Target, a DUF2442 domain-containing protein from Alphaproteobacteria: MSTLEIDVGDIRPVAVEFTADELVVTLADGRRIATPLDWYPSLLHASAAARTNFELMPMGIHWPELDEDLGIAGMLRGRSATRASQA

Starting nanobody (VHH): QVQLVETGGGLVQPGGSLRLSCTASGFTFSSYYMHWVRQAPGKGLEWLSSISKKLGMASYADSVKGRFTISRDNAKNTLYLQMNSLQPDDTAVYFCARSRFGNIIMDIDYWGQGTQVTVSS

Modelled complex:
Amino acid sequence: MSTLEIDVGDIRPVAVEFTADELVVTLADGRRIATPLDWYPSLLHASAAARTNFELMPMGIHWPELDEDLGIAGMLRGRSATRASQA
Amino acid sequence: QVQLVETGGGLVQPGGSLRLSCTASGFTFSSYYMHWVRQAPGKGLEWLSSISKKLGMASYADSVKGRFTISRDNAKNTLYLQMNSLQPDDTAVYFCARSRFGNIIMDIDYWGQGTQVTVSS
Repeated sequence: MSTLEIDVGDIRPVAVEFTADELVVTLADGRRIATPLDWYPSLLHASAAARTNFELMPMGIHWPELDEDLGIAGMLRGRSATRASQA
Repeated sequence: QVQLVETGGGLVQPGGSLRLSCTASGFTFSSYYMHWVRQAPGKGLEWLSSISKKLGMASYADSVKGRFTISRDNAKNTLYLQMNSLQPDDTAVYFCARSRFGNIIMDIDYWGQGTQVTVSS
């Protein structure tokens, strides 16, 4: 039962792009999240074909050739740039 | 019902080695990231290592890199941690854990009961 939560449809990923050093995800509400590729070695070292072979899910992104699943909630979390600095 | 059961802990001398195992049941093991996390006495949880679902891509905390090796056997539903060159600072309860996504260790949704590792002379 949903009460006062942010509607997950607002943060649903609708597009994924790669720059030279960043993963950029566009959400249904128009926000864009850019994160360093070197946080995700599977994406960093992947071919262009493998990177573009992704599936958009309501709460995340799946890359079947790369064995990588990224969650949107984790990308939106407001803390330091490296997850290793958080316990 | 989901279960994660760690085994292989014990008492070991400094410089020694141990291999931990975590047997999983009640879910499709190959669909989840798996992690090792430890808690030393009087301290918080420390993430040690993670391994991806099917290709076995591993990552490590700097504190254990080069000494610890994570691996998994999806046919046996088992996660492993090979620990070499153990020091007293490695004394802790070691937990096996799973997560749905690879970008946040805080999204762990199931933990094992833990196994004690004690490194002392």

The site centres on the target strand from D67 to G71, which begins with three acidic residues, D67, E68 and D69. The starting nanobody meets that end with CDR1 and CDR2, while CDR3 covers target D69 to G71 and reaches Y40, G74 and R77. Numbering is sequential along each chain and follows no antibody scheme. All the complexes here are models, and the outcomes drawn from them are predictions rather than measurements.

## Design 1: M57->R

Binder M57, in CDR2, has no consistent contact with the target. With arginine there, the design is a much better predicted binder and becomes the current lead.

R57 forms a salt bridge with target E68, hydrogen-bonds to the L66 and D67 backbone, and rests against S42. The pose shifts, bringing binder F101 onto target M59 and G60. A long, positive hydrogen-bond donor probably suits this acidic stretch.

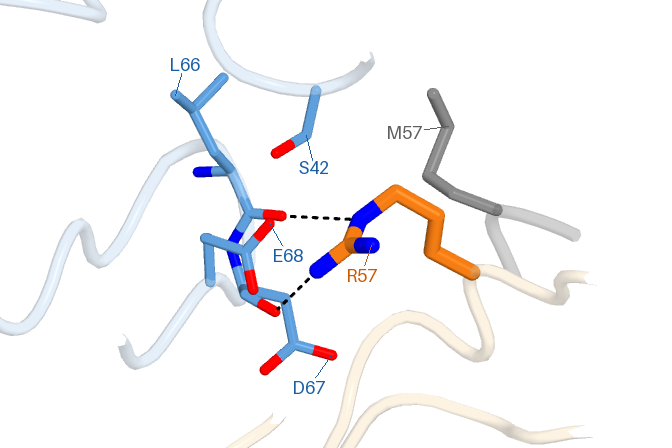
M57->R, with the old side chain gray, the new one orange, and target S42, L66, D67 and E68 blue. Here and below, any dashes link polar atoms that lie close in one sampled model; some don't hold up in repeat predictions, and the text doesn't count them.

## Design 2: N103->D

In CDR3, N103 lies against target L70 and hydrogen-bonds to the G71 backbone. The aspartate variant is expected to be a weaker binder.

D103 loses both contacts and only grazes target G74. Aspartate has asparagine's shape but lacks its side-chain donor and adds negative charge near an acidic strand, either of which could hurt.

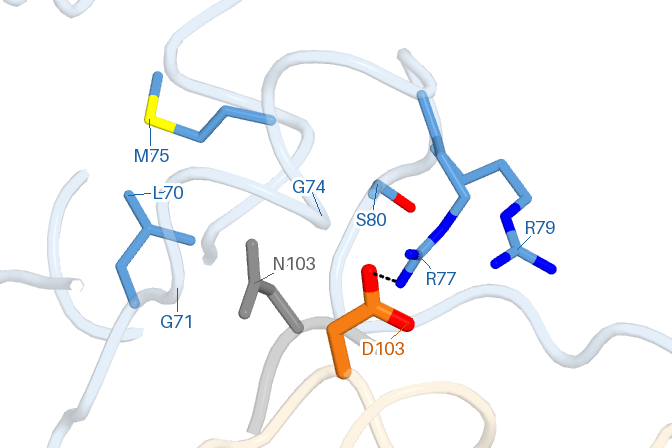
N103->D, with target L70, G71, G74 and nearby residues.

## Design 3: Y33->E

Y33, in CDR1, hydrogen-bonds to target E68 and the backbone of D67 and D69, and leans on D69. This substitution gives a much poorer predicted binder.

No reliable pose emerges. Glutamate likely fails to reproduce the tyrosine's bonds and is repelled by the acids.

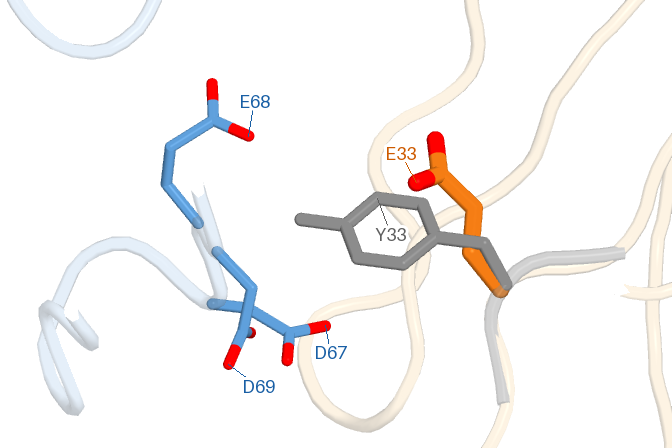
Y33->E laid onto the lead's pose, beside target D67, E68 and D69.

## Design 4: G102->R and I104->W

Binder G102 makes a backbone-to-backbone hydrogen bond with target D69, and binder I104 touches G74 in a target helix. Changing both yields a poorer predicted binder.

R102 keeps the backbone bond, contacts target Y40 and L70, and forms a salt bridge with E68. W104 sits against target T82 instead of G74. The added contacts do not explain the decline, though two bulky residues may be hard to accommodate.

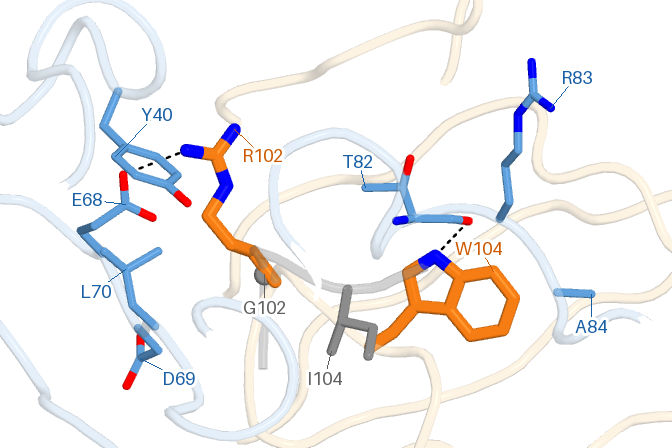
G102->R and I104->W, with target Y40, E68, D69, L70 and T82.

## Design 5: N103->F and I104->K

These substitutions replace the asparagine on target L70 and G71 and the isoleucine on G74. The result is expected to be a far weaker binder.

The model cannot place it with confidence. Losing the polar side chain at 103 is a plausible cause, but the lysine's effect cannot be separated.

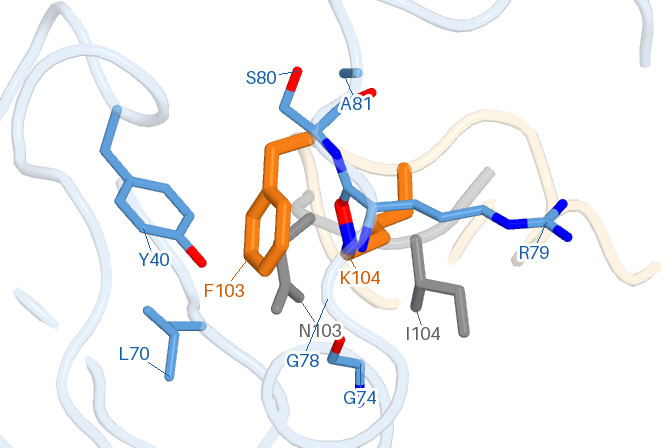
N103->F and I104->K, with target Y40, L70, G74 and G78 to A81.

## Design 6: F101->D

F101, in CDR3, spreads across target M59, G60, D69, L70 and G71. Aspartate here makes a much poorer predicted binder.

The pose becomes uncertain. Glycines leave backbone exposed for a flat ring to cover, and a small charged group probably cannot do that job, especially beside target D69.

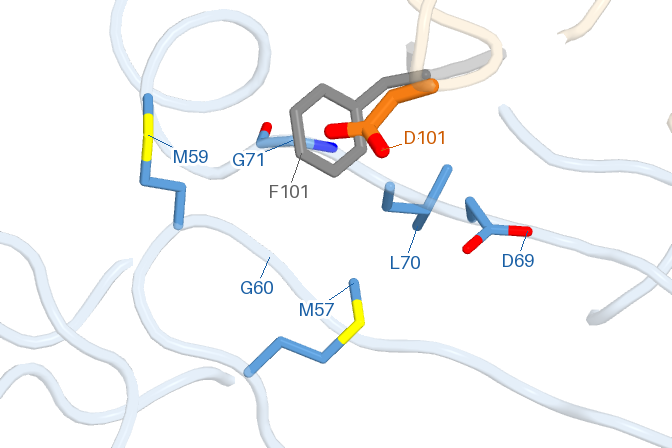
F101->D laid onto the lead's pose, with target M59, G60 and D69 to G71.

## Design 7: K53->G and I104->H

K53, in CDR2, forms a salt bridge with target D69 and bonds to D67 through its own backbone, while binder I104 touches target G74. This design is a better predicted binder, and both substitutions carry forward.

G53 keeps the backbone bond, and binder R100 now pairs with target D69. H104 contacts target G74, R77 and S80, while binder L55 and S59 pick up target L66 and Q86, respectively. The histidine's broader contact may help, although neither substitution is tested alone.

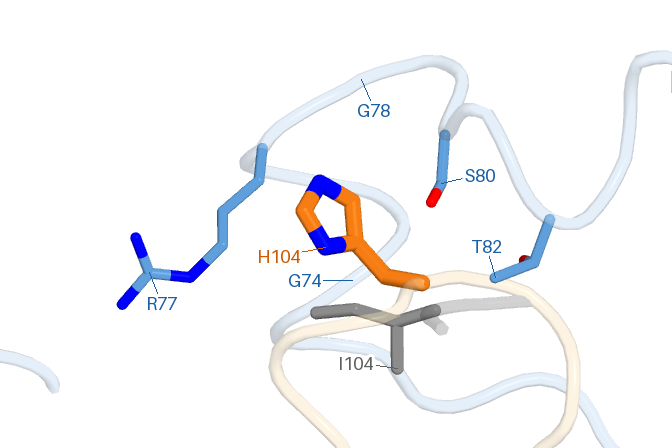
I104->H, with target G74, R77, G78, S80 and T82.

## Design 8: K54->R, N103->S and H104->D

The backbone of binder K54 bonds to target D67. In CDR3, N103 meets target L70 and G71, and H104 meets G74, R77 and S80. The triple variant is expected to be a much weaker binder.

R54 keeps its bond. S103 bonds to target G71 and S80 but leaves L70, and D104 forms a salt bridge with target R77 but leaves G74. Binder D107 also pairs with R77, while binder R57 loses target S42. The new charge pairs apparently do not repay the lost packing.

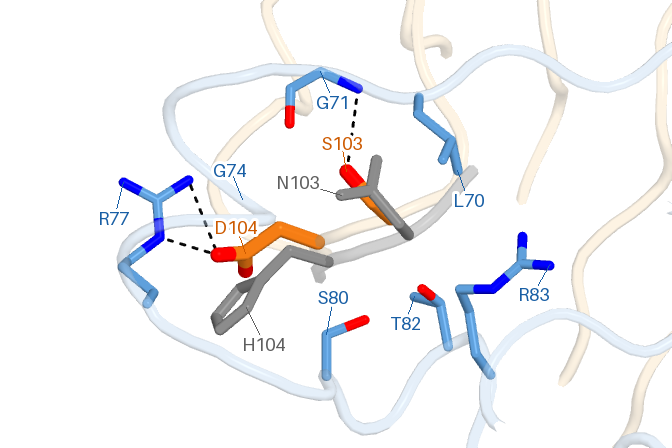
N103->S and H104->D, with target L70, G71, G74, R77 and S80.

## Design 9: F101->L and I105->T

Binder F101 covers the target patch around M59, G60 and L70, and the backbone of binder I105 bonds to target S80. Together the substitutions give a far poorer predicted binder.

There is no dependable pose to inspect. Leucine is hydrophobic but lacks the broad aromatic face, which may matter, though this pair alone cannot assign the loss.

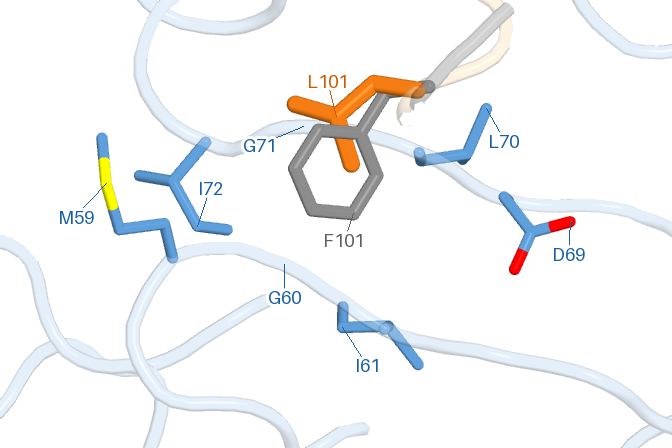
F101->L laid onto the lead's pose, with target M59 to I61 and D69 to I72.

## Design 10: S50->L, R57->H and H104->Q

S50, in CDR2, only brushes target T82. Binder R57 engages target S42 and L66 to E68, and H104 rests on target G74, R77 and S80. This combination is expected to be a much weaker binder.

L50 finds no lasting contact, H57 keeps only the bond to the target L66 backbone, and Q104 loses target S80. Binder Y33 also loses its bond to target E68. The weakened hold on E68 is a likely contributor.

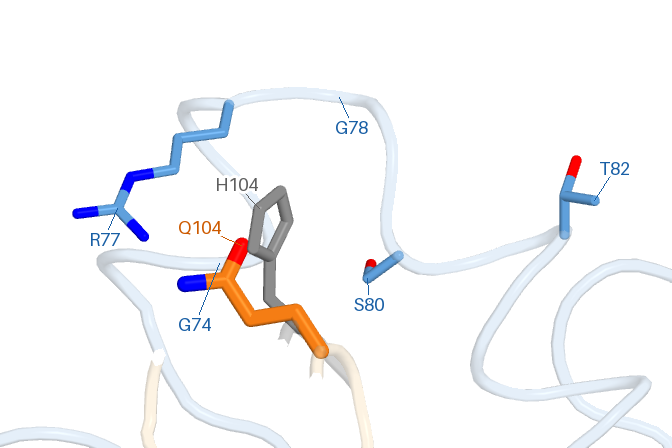
H104->Q, with target G74, R77, G78, S80 and T82.

## Design 11: G53->K, S59->W and R100->V

Binder G53 bonds to target D67 through its backbone, and S59 bonds to the target T82 backbone and touches Q86. Binder R100 pairs with target D69 and touches the target's M57. The design is a better predicted binder and takes over as the current lead.

The restored K53 resumes the D69 salt bridge, while V100 hardly reaches that residue. W59 lies against target R83, and a few peripheral contacts disappear. Tryptophan often packs well against arginine, which may contribute, but the gain belongs to the set.

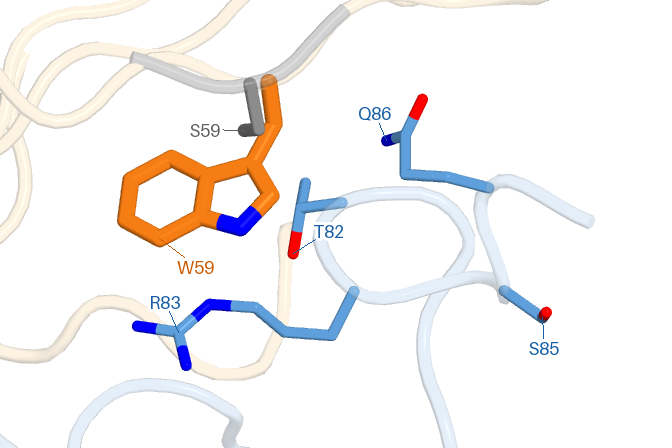
S59->W, with target T82, R83, S85 and Q86.

## Design 12: S52->Y and K53->N

Binder S52 and the K53 backbone both hydrogen-bond to target D67, and the lysine pairs with D69. Replacing them produces a much poorer predicted binder.

The nanobody adopts a different pose, in which neither new residue keeps a target contact. Tyrosine may be too large for the turn that cradles D67, and asparagine cannot supply the salt bridge.

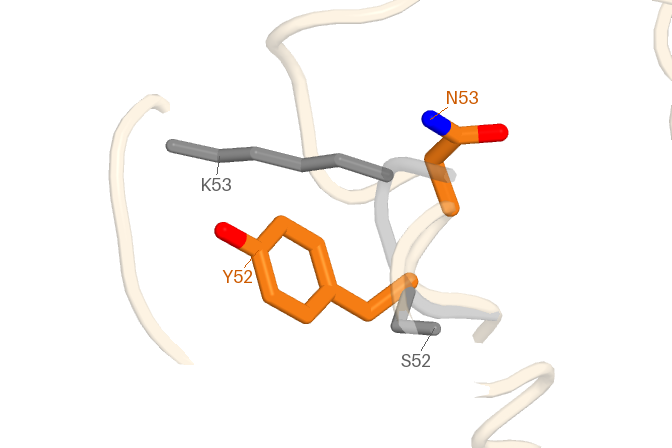
S52->Y and K53->N, with the old binder laid onto the new pose and no target residue near enough to draw.

## Design 13: L55->I and R57->Y

Binder L55 touches target D67 and bonds to it through its backbone. R57 bonds to the target L66 and D67 backbone and pairs with E68. This variant is expected to be a weaker binder.

I55 preserves the leucine's contacts, whereas Y57 merely rests against D67. That points to the arginine's lost charge and hydrogen bonds as the likelier cause.

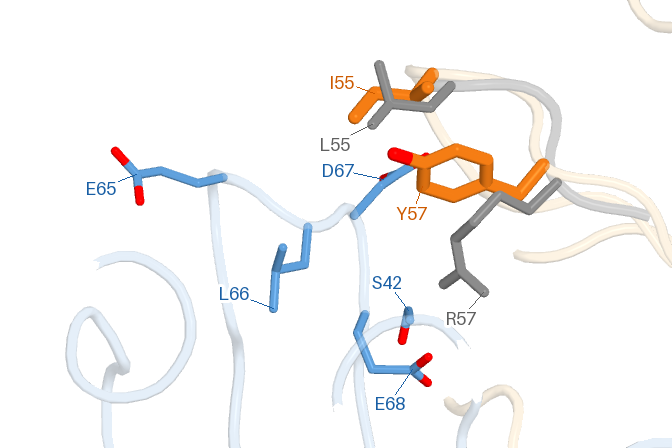
L55->I and R57->Y, with target S42 and E65 to E68.

## Design 14: I105->T

In the current lead, I105 sits against target T82. With threonine, the design is a comparable predicted binder, and the lead stays.

T105 only skims target S80 and T82, while binder M106 gains contact with target A73. This tolerance suggests that F101->L drives the loss in design 9, although the backgrounds differ.

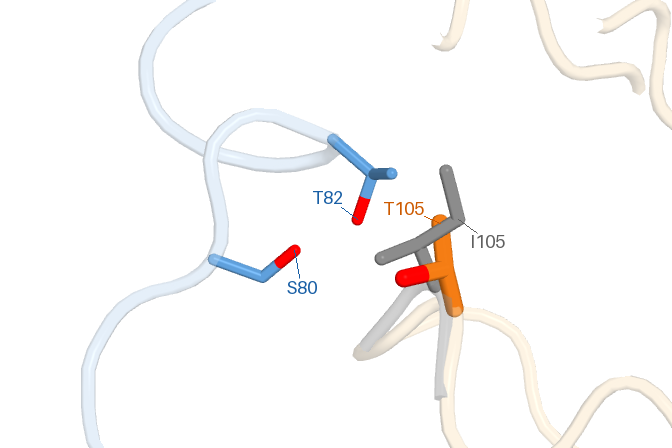
I105->T, with target S80 and T82.

## Design 15: W59->S and N103->T

Binder W59 lies on target R83, and N103 meets target L70 and G71. The pair of substitutions makes a poorer predicted binder.

S59 trades R83 for a bond to the target T82 backbone. T103 keeps the G71 bond but touches target G74 and M75 instead of L70, and binder R57 regains target S42. Either lost packing contact could account for the decline.

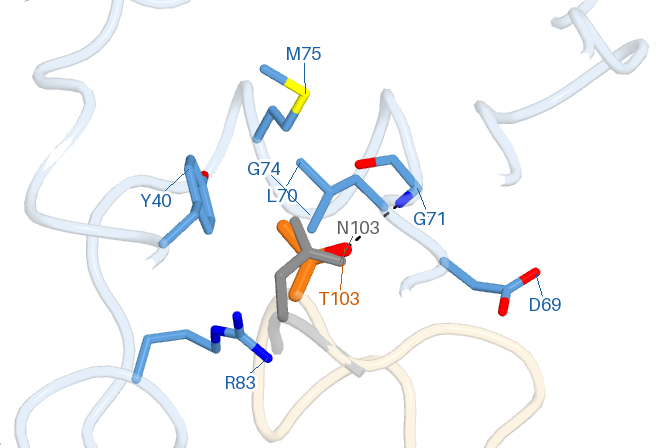
N103->T, with target L70, G71, G74, M75 and nearby residues.

## Design 16: L55->Y

Binder L55 contacts target D67 through packing and a backbone hydrogen bond. The tyrosine variant is expected to be about as strong a binder, and it is not carried forward.

Y55 keeps both interactions, though binder R57 loses its bond to target L66. The backbone seems to matter more here than the side chain.

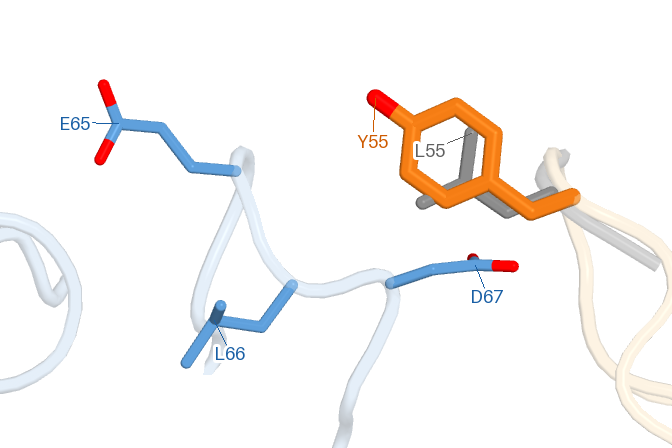
L55->Y, with target E65, L66 and D67.

## Design 17: Y33->K and H104->V

Binder Y33 hydrogen-bonds along target D67 to D69, and H104 contacts target G74, R77 and S80. This design is a far poorer predicted binder.

No trustworthy pose is found. Valine may share the blame, but alongside Y33->E, the result suggests that neither charge replaces tyrosine's ring and hydroxyl.

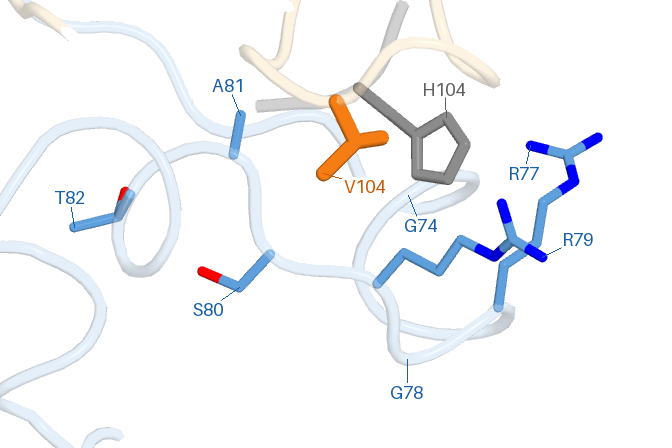
H104->V, with target G74 and R77 to T82.

## The overall lead

Design 11 ranks highest and is a much better predicted binder than the start, with a confidently modelled interface. Its net substitutions are M57->R, S59->W, R100->V and I104->H.

Its sequence: QVQLVETGGGLVQPGGSLRLSCTASGFTFSSYYMHWVRQAPGKGLEWLSSISKKLGRAWYADSVKGRFTISRDNAKNTLYLQMNSLQPDDTAVYFCARSVFGNHIMDIDYWGQGTQVTVSS

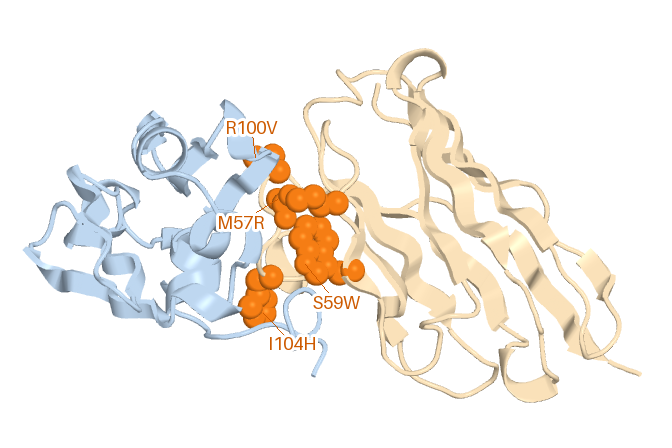
The final complex, with the target pale blue, the binder pale orange and side chains that differ from the start as orange spheres.

The predictions favor a binder that meets target D67 to D69 with well-placed hydrogen bonds and positive charge. On the binder, that means tyrosine at 33, a small serine at 52 and arginine at 57, the clearest single gain. Either K53 or R100 can supply the partner for target D69. In CDR3, they favor phenylalanine at 101, glycine at 102 pairing with the target backbone, and asparagine at 103 against target L70 and G71. Binder H104 and W59 add packing around target R77 and R83, though their support comes only from combined substitutions.

Binder positions 55 and 105 tolerate some change. The predictions argue against acids at 33, 101 or 103, and less directly against bulk at 52 or 102 and losing the ring at 101. Extra salt bridges alone do not guarantee a better predicted binder.